The target is a bacterial polymerase nucleotidyl transferase domain-containing protein: MGIKSREEILEFLKEHKAELGAQFGVTRLGLAGSYARDEADPGSDIDIIVSLQSDNTFRSFFGLLHFLQDNLHHRIDLATEESLKPLVRQAIQRDIRYV

The starting binder is a 119-residue nanobody: QVQLQESGGGLVQAGGSLRLSCAASGYTEYISLMGWYRQAPGKEREFVAAISRRGSTFYADSVKGRFTISRDNAKNTVYLQMNSLKPEDTAVYYCAANVFYYDTQYYYWGQGTQVTVSS

Backbone model:
Amino acid sequence: MGIKSREEILEFLKEHKAELGAQFGVTRLGLAGSYARDEADPGSDIDIIVSLQSDNTFRSFFGLLHFLQDNLHHRIDLATEESLKPLVRQAIQRDIRYV
Amino acid sequence: QVQLQESGGGLVQAGGSLRLSCAASGYTEYISLMGWYRQAPGKEREFVAAISRRGSTFYADSVKGRFTISRDNAKNTVYLQMNSLKPEDTAVYYCAANVFYYDTQYYYWGQGTQVTVSS
Repeated sequence: MGIKSREEILEFLKEHKAELGAQFGVTRLGLAGSYARDEADPGSDIDIIVSLQSDNTFRSFFGLLHFLQDNLHHRIDLATEESLKPLVRQAIQRDIRYV
Repeated sequence: QVQLQESGGGLVQAGGSLRLSCAASGYTEYISLMGWYRQAPGKEREFVAAISRRGSTFYADSVKGRFTISRDNAKNTVYLQMNSLKPEDTAVYYCAANVFYYDTQYYYWGQGTQVTVSS
């Protein structure tokens, strides 16, 4: 499949948020970066920011990454909100679109 | 088409430190996640630590606070700093990478490096 639009990605995330919460412990889920700005090109990764609440955070992170890449058919740059350095967090906050 | 080469294993006394390195080559720009697993004799391979492209880090409970994973983006190398080592940390340590390339996910393993912690 080709590159997805910002709106297609947001609709996918909205549609699956409850399932991702149940399966991986997702509590916050957002689109960031060039896709959130509607400026992506074919080489752009889809940047996704997430908060997880899980007994096994690595298993949840890995499972979520696998799920997103398989279903969006695109390379995903997945980050937890906790891992973002303050300057990076502020830059992303201007463009992030939570679902 | 990713190759992983571990180094830094050896024999160390309890309470000591070692630093493991895992150098990646090949299609390294497609690595989404790198990490370390270990396997002691007679036991299953278990997760130790992982780091994502953006620097999110994850640790097994048994090593948290003693081990630190880090990444040198320029060298495509991941490090595992192991402090306060215990005899139960004795195992073969394997580097692993998750790669997403052309709509397919691939998993690569290194050959392993032995870590032996004597009491």

The site has a hydrophobic helical face, formed by target Phe58, Phe61 and Phe62, followed by a polar stretch from His66 to Arg75. Target Asp45, Asp47 and Asp77 add an acidic patch. Numbering is sequential along each chain, not by an antibody scheme, and both chains have a Phe58. All structures and binding changes here are computed, with no measurement to confirm them. Mutations are always in the nanobody, and each variant is built on and compared with the best design so far, the reference.

Asp103→Thr changes a CDR3 residue that rests against target His73 and hydrogen-bonds to it. Carrying threonine, the binder is predicted to interact far more weakly than the reference. No reliable pose emerges, but the aspartate's charge or shape probably suits that histidine.

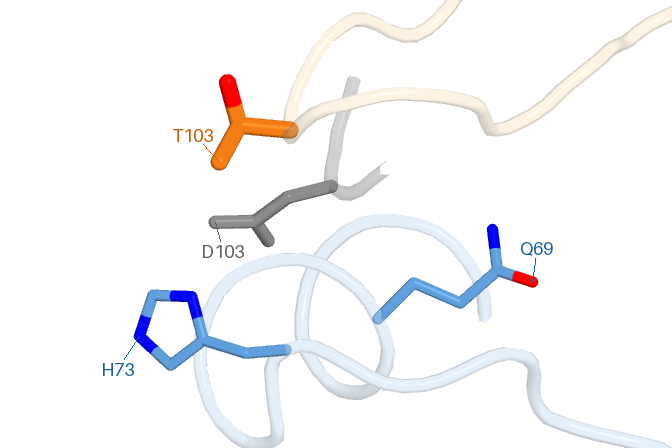
Asp103→Thr overlaid on the reference pose near target Gln69 and His73, with the old side chain gray, the new one orange and target residues blue. Throughout, dashed lines are the polar contacts of just the one model drawn; a bond that most other predictions lack is treated as absent in the text.

Ser52→Asp, Phe58→Val and Gln105→Met come together. The serine touches target Phe61, the phenylalanine meets target Thr57, Phe58 and Phe61, and the glutamine hydrogen-bonds to target Gln69, Asp70 and the His66 backbone. Put simply, this binder is expected to stick much less tightly. Its placement is uncertain, and any of the three could be responsible.

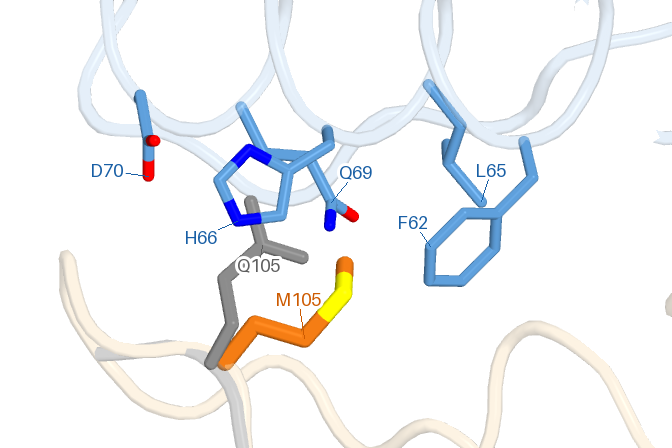
Gln105→Met on the reference pose, beside target His66, Gln69 and Asp70.

Phe58→Val alone removes the CDR2 ring lying against target Thr57, Phe58 and Phe61. In predicted binding, the variant falls far short of the reference. There is no dependable pose, but valine is presumably too small to cover this patch.

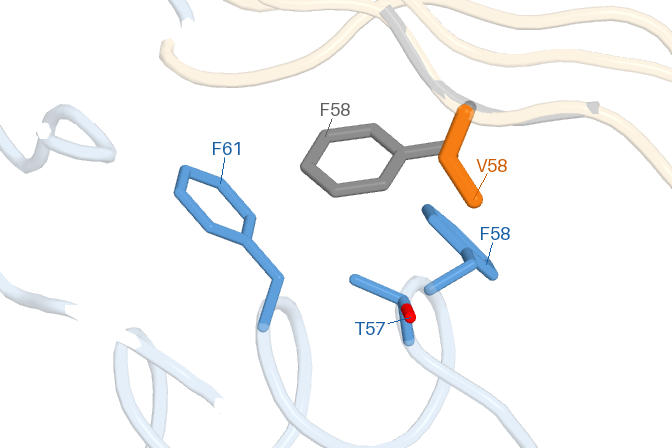
Phe58→Val on the reference pose, beside target Thr57, Phe58 and Phe61.

Ala50→Glu, Ser56→Met and Tyr107→Trp replace, respectively, a contact with target Phe58, a hydrogen bond to target Ser83, and a ring engaging target Phe62 and His66. The combination is predicted to be very detrimental. The complex is poorly defined; a charge beside a phenyl ring is one plausible cost.

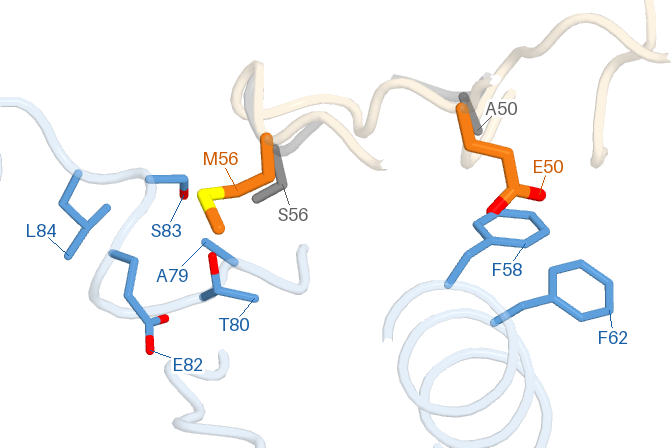
Ala50→Glu and Ser56→Met on the reference pose, near target Phe58 and Ser83.

Phe58→Tyr adds a hydroxyl to the ring facing target Thr57, Phe58 and Phe61. Computed affinity drops sharply. Without a trustworthy pose, I can only infer that the spot has little room for an extra polar group.

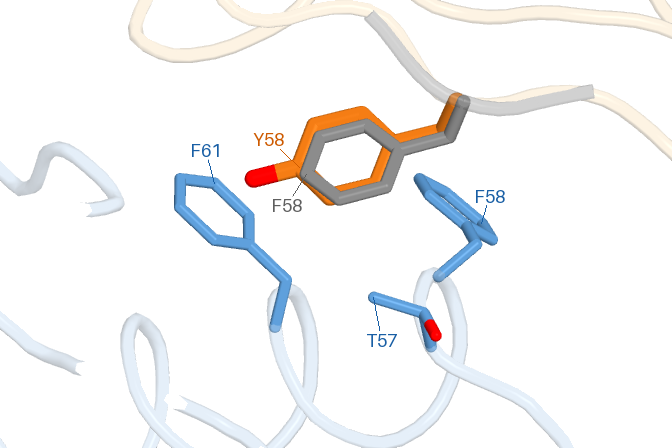
Phe58→Tyr on the reference pose, against target Thr57, Phe58 and Phe61.

Leu33→Ile alters a CDR1 residue touching all three target phenylalanines. With it come Phe100→Ala, at a ring lying on target Gln69, His74 and Arg75, and Tyr107→Asp, beside target Phe62 and His66. The prediction is a much worse binder, with no settled orientation. Losing two rings at once may strip away too much packing.

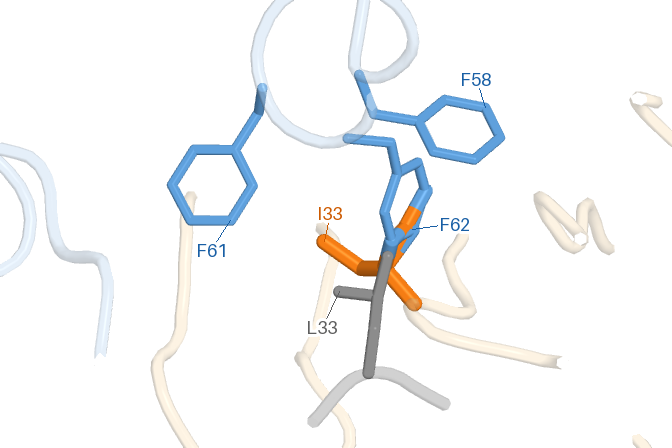
Leu33→Ile among target Phe58, Phe61 and Phe62.

Asn98→His, Gln105→Arg and Tyr107→Phe all fall in CDR3. The asparagine and tyrosine touch target Phe62, the tyrosine hydrogen-bonds to target His66, and the glutamine bonds to target His66, Gln69 and Asp70. With these mutations, the modelled interaction is stronger than the reference's, and all three are carried forward. Binder His98 packs against target Phe62 and His66 and takes over the hydrogen bond to that histidine, while binder Phe107 only grazes target Phe62. Binder Arg105 makes a salt bridge with target Asp70, and binder Ser56 gains a bond to the target Thr80 backbone. The charge pair is an attractive explanation, though its contribution is not isolated.

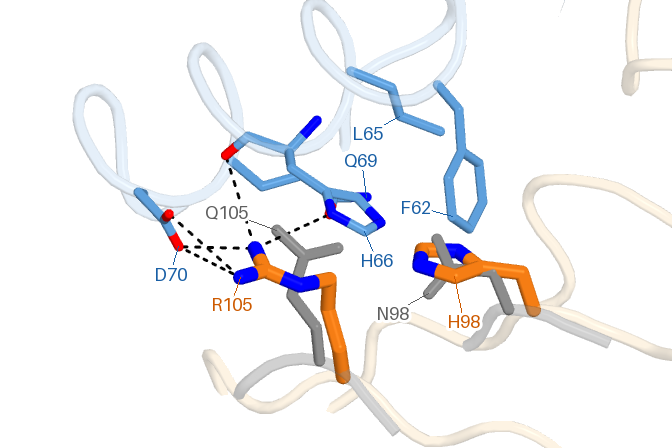
Gln105→Arg and Asn98→His beside target Phe62, His66, Gln69 and Asp70.

His98→Asp changes the residue just placed against target Phe62 and His66. This one mutation is predicted to make the binder hold much more tightly, and the variant becomes the reference. Binder Asp98 keeps the contact with target Phe62 and the hydrogen bond to target His66, and binder Phe107 now settles against Phe62 too. A compact carboxylate may be a better partner for the histidine while leaving room for the neighbouring ring.

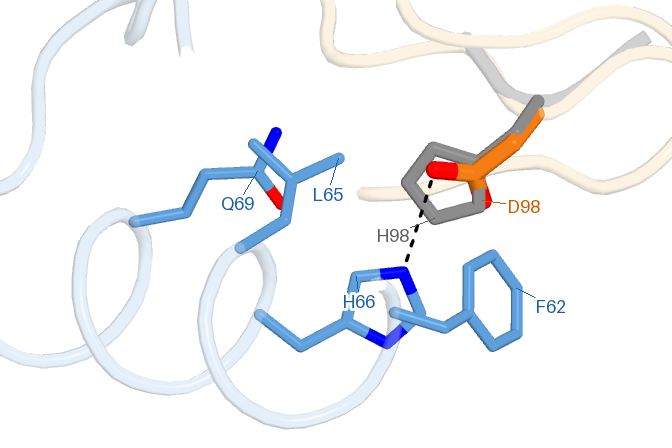
His98→Asp beside target Phe62 and His66.

Phe58→Ile, Asp98→Leu and Phe100→Ser affect the packing around target Phe61, the bond to target His66 and the cover over target Gln69, His74 and Arg75. The variant's computed binding badly underperforms the reference. No convincing pose is found, but leucine cannot supply that hydrogen bond, and two rings are gone.

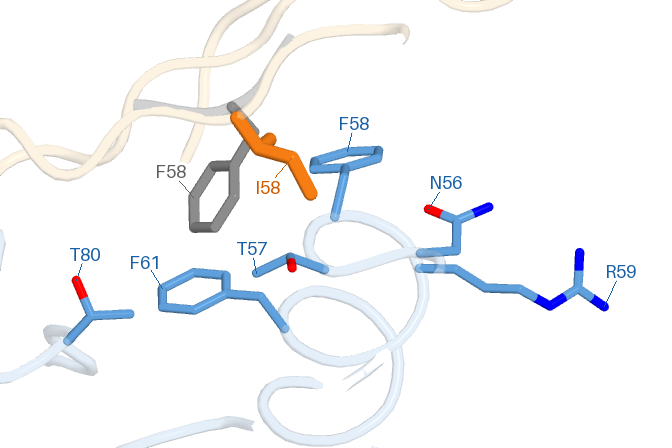
Phe58→Ile on the reference pose, near target Thr57, Phe58 and Phe61.

Ser52→Arg, Asp98→Arg and Asp103→Glu lengthen side chains that meet target Phe61, His66 and His73, respectively. Together they are expected to harm binding severely. The geometry is unresolved, although two arginines could well crowd the hydrophobic face.

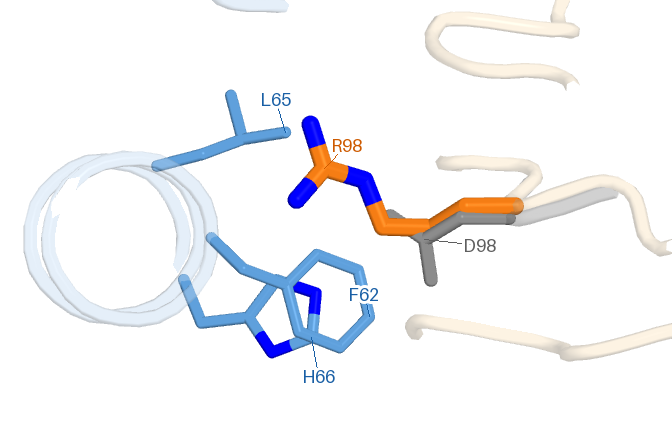
Asp98→Arg on the reference pose, near target Phe62, Leu65 and His66.

Glu29→Phe changes a residue that just brushes target Arg75. It comes with Leu33→Ala, where leucine now reaches target Leu65 as well as the phenylalanines, and Phe100→Leu, over target Gln69, His74 and Arg75. Predicted affinity goes steeply down. The pose is unreliable, but alanine might leave a gap in the hydrophobic centre.

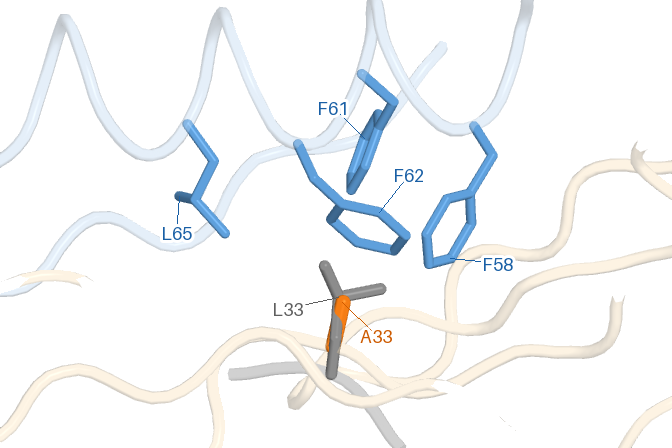
Leu33→Ala among target Phe58, Phe61, Phe62 and Leu65.

Phe58→Val returns, now with the revised CDR3, again replacing the ring on target Thr57, Phe58 and Phe61. The calculation gives a far worse binder. Valine still touches both target rings but misses Thr57, and binder Ala50, Ser52 and Asp98 lose their packing on the aromatic face. New contacts from binder Phe47, Arg54 and Ser56 apparently do not compensate, suggesting that the ring also helps seat its neighbours.

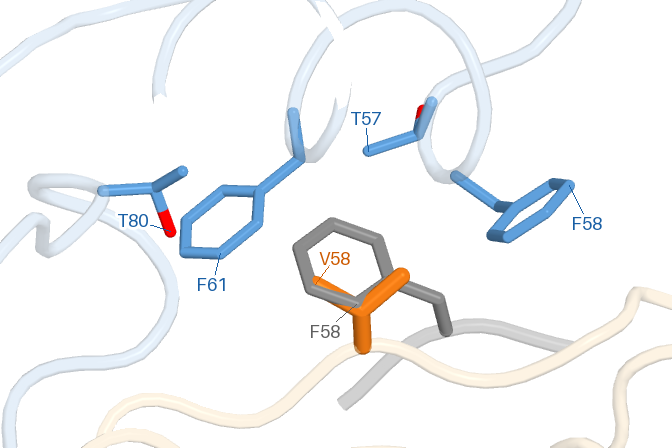
Phe58→Val beside target Thr57, Phe58, Phe61 and Thr80.

Glu29→Tyr and Phe100→Ser, both at residues next to target Arg75, accompany Arg54→Thr, whose arginine forms salt bridges with target Asp47 and Asp77. Carrying these, the binder makes a much weaker predicted interaction. The pose shifts, with binder Tyr29 hydrogen-bonding to target Arg75, Thr54 to the target Leu78 backbone, and Ser100 to target Gln69. These bonds seem a poor exchange for the salt bridges and aromatic packing.

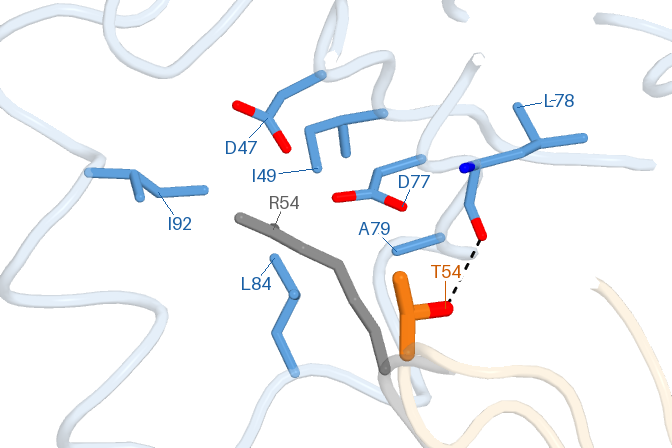
Arg54→Thr near target Asp47, Asp77 and Leu78.

Leu33→Trp and Phe58→Ile change two residues on the target's aromatic face, while Arg54→Tyr replaces the partner of target Asp47 and Asp77. The modelled binder grips far less tightly and has no clear placement. Crowding by tryptophan, the missing phenyl ring and the lost charge could each contribute.

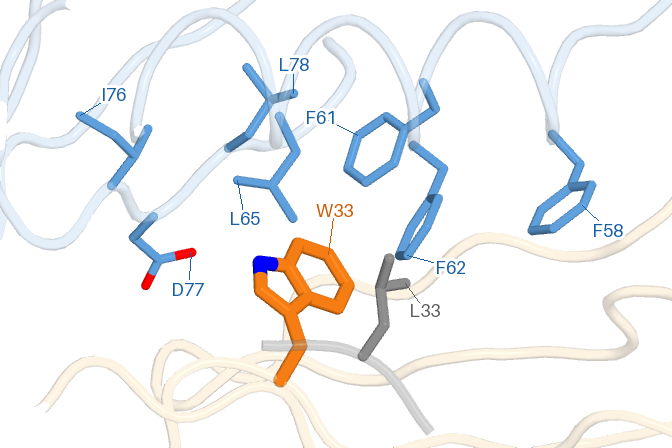
Leu33→Trp among target Phe58, Phe61, Phe62 and Leu65.

Phe100→Asp, Arg105→His and Phe107→Ile alter CDR3 residues whose partners include target Arg75, Asp70 and Phe62, respectively. This variant's predicted binding trails the reference by a wide margin. Its contacts cannot be assigned, but a shorter, mostly neutral histidine is unlikely to preserve the salt bridge.

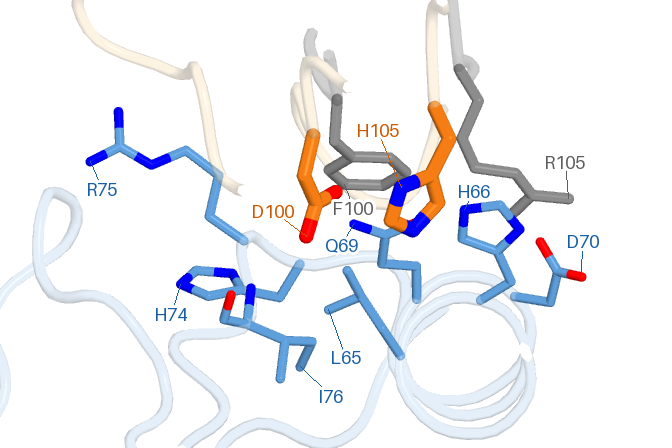
Arg105→His and Phe100→Asp on the reference pose, near target Gln69, Asp70 and Arg75.

Tyr30→His and Phe100→Tyr modify two rings that lean on target Arg75, and Asp98→Gly removes the side chain bonded to target His66. The set is computed to be strongly unfavourable. No firm pose explains why, though the missing carboxylate is a reasonable suspect.

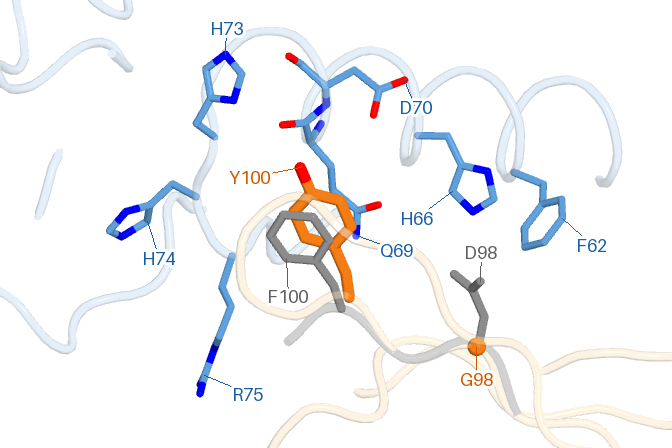
Phe100→Tyr and Asp98→Gly on the reference pose, near target His66, Gln69 and Arg75.

Arg54→Ile and Arg105→Thr replace the arginines paired with target Asp47, Asp77 and Asp70, while Ser56→Thr alters a hydrogen-bond partner of target Thr80 and Ser83. Expected affinity falls a long way. Binder Ile54 touches only target Ala79, Thr105 only target His66, and Thr56 only target Ser83. Binder Arg53 picks up a salt bridge to target Asp77, probably too little to offset those lost.

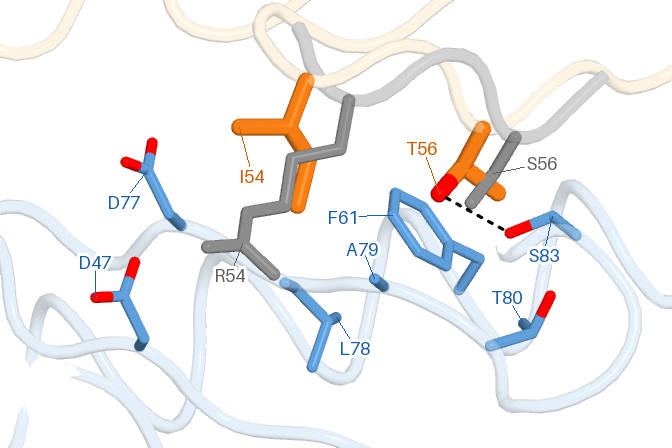
Ser56→Thr and Arg54→Ile near target Asp77, Ala79, Thr80 and Ser83.

Glu29→Gln, at the edge of target Arg75, and Leu33→Ile, on the hydrophobic face, join Arg53→Glu, whose arginine pairs with target Asp45 but also lies near target Arg75. The result is a much poorer predicted binder, without a credible pose. Charge reversal may introduce repulsion from the acidic patch, and isoleucine's branching may fit less well than leucine's.

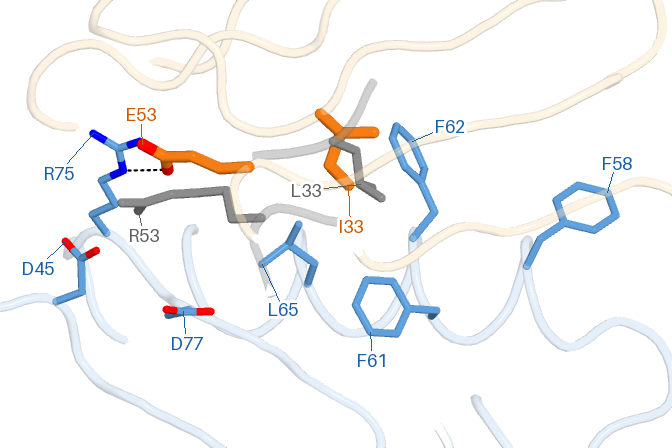
Leu33→Ile and Arg53→Glu near target Asp45, Phe61 and Arg75.

The top-ranked design carries Asn98→Asp, Gln105→Arg and Tyr107→Phe, and is predicted to bind far better than the start: QVQLQESGGGLVQAGGSLRLSCAASGYTEYISLMGWYRQAPGKEREFVAAISRRGSTFYADSVKGRFTISRDNAKNTVYLQMNSLKPEDTAVYYCAADVFYYDTRYFYWGQGTQVTVSS

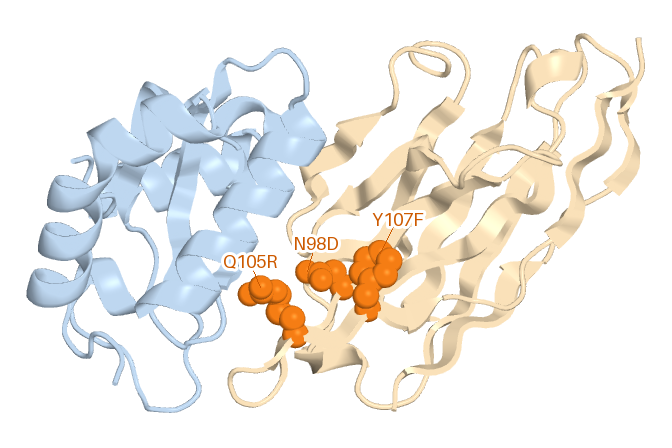
The final complex, with the target pale blue, the binder pale orange and side chains that differ from the start as orange spheres.

The predictions favour a closely fitted hydrophobic centre, with binder Leu33, Phe47, Phe58 and Phe107 against the target's phenylalanines and small residues at binder positions 50 and 52. Around it they favour matched polar partners: binder Asp98 for target His66, Asp103 for target His73, Arg105 for target Asp70, and Arg53 and Arg54 for the acidic patch. Binder Tyr30 and Phe100 supply rings against target Arg75.

The evidence is cleanest for binder Phe58, Asp98 and Asp103, where single mutations isolate the effect; the rest depends on combined mutations and modelled contacts. The predictions argue against shrinking or hydroxylating binder Phe58 and against threonine at 103. More tentatively, they disfavour crowding the aromatic face or trading salt bridges and ring packing for small polar side chains.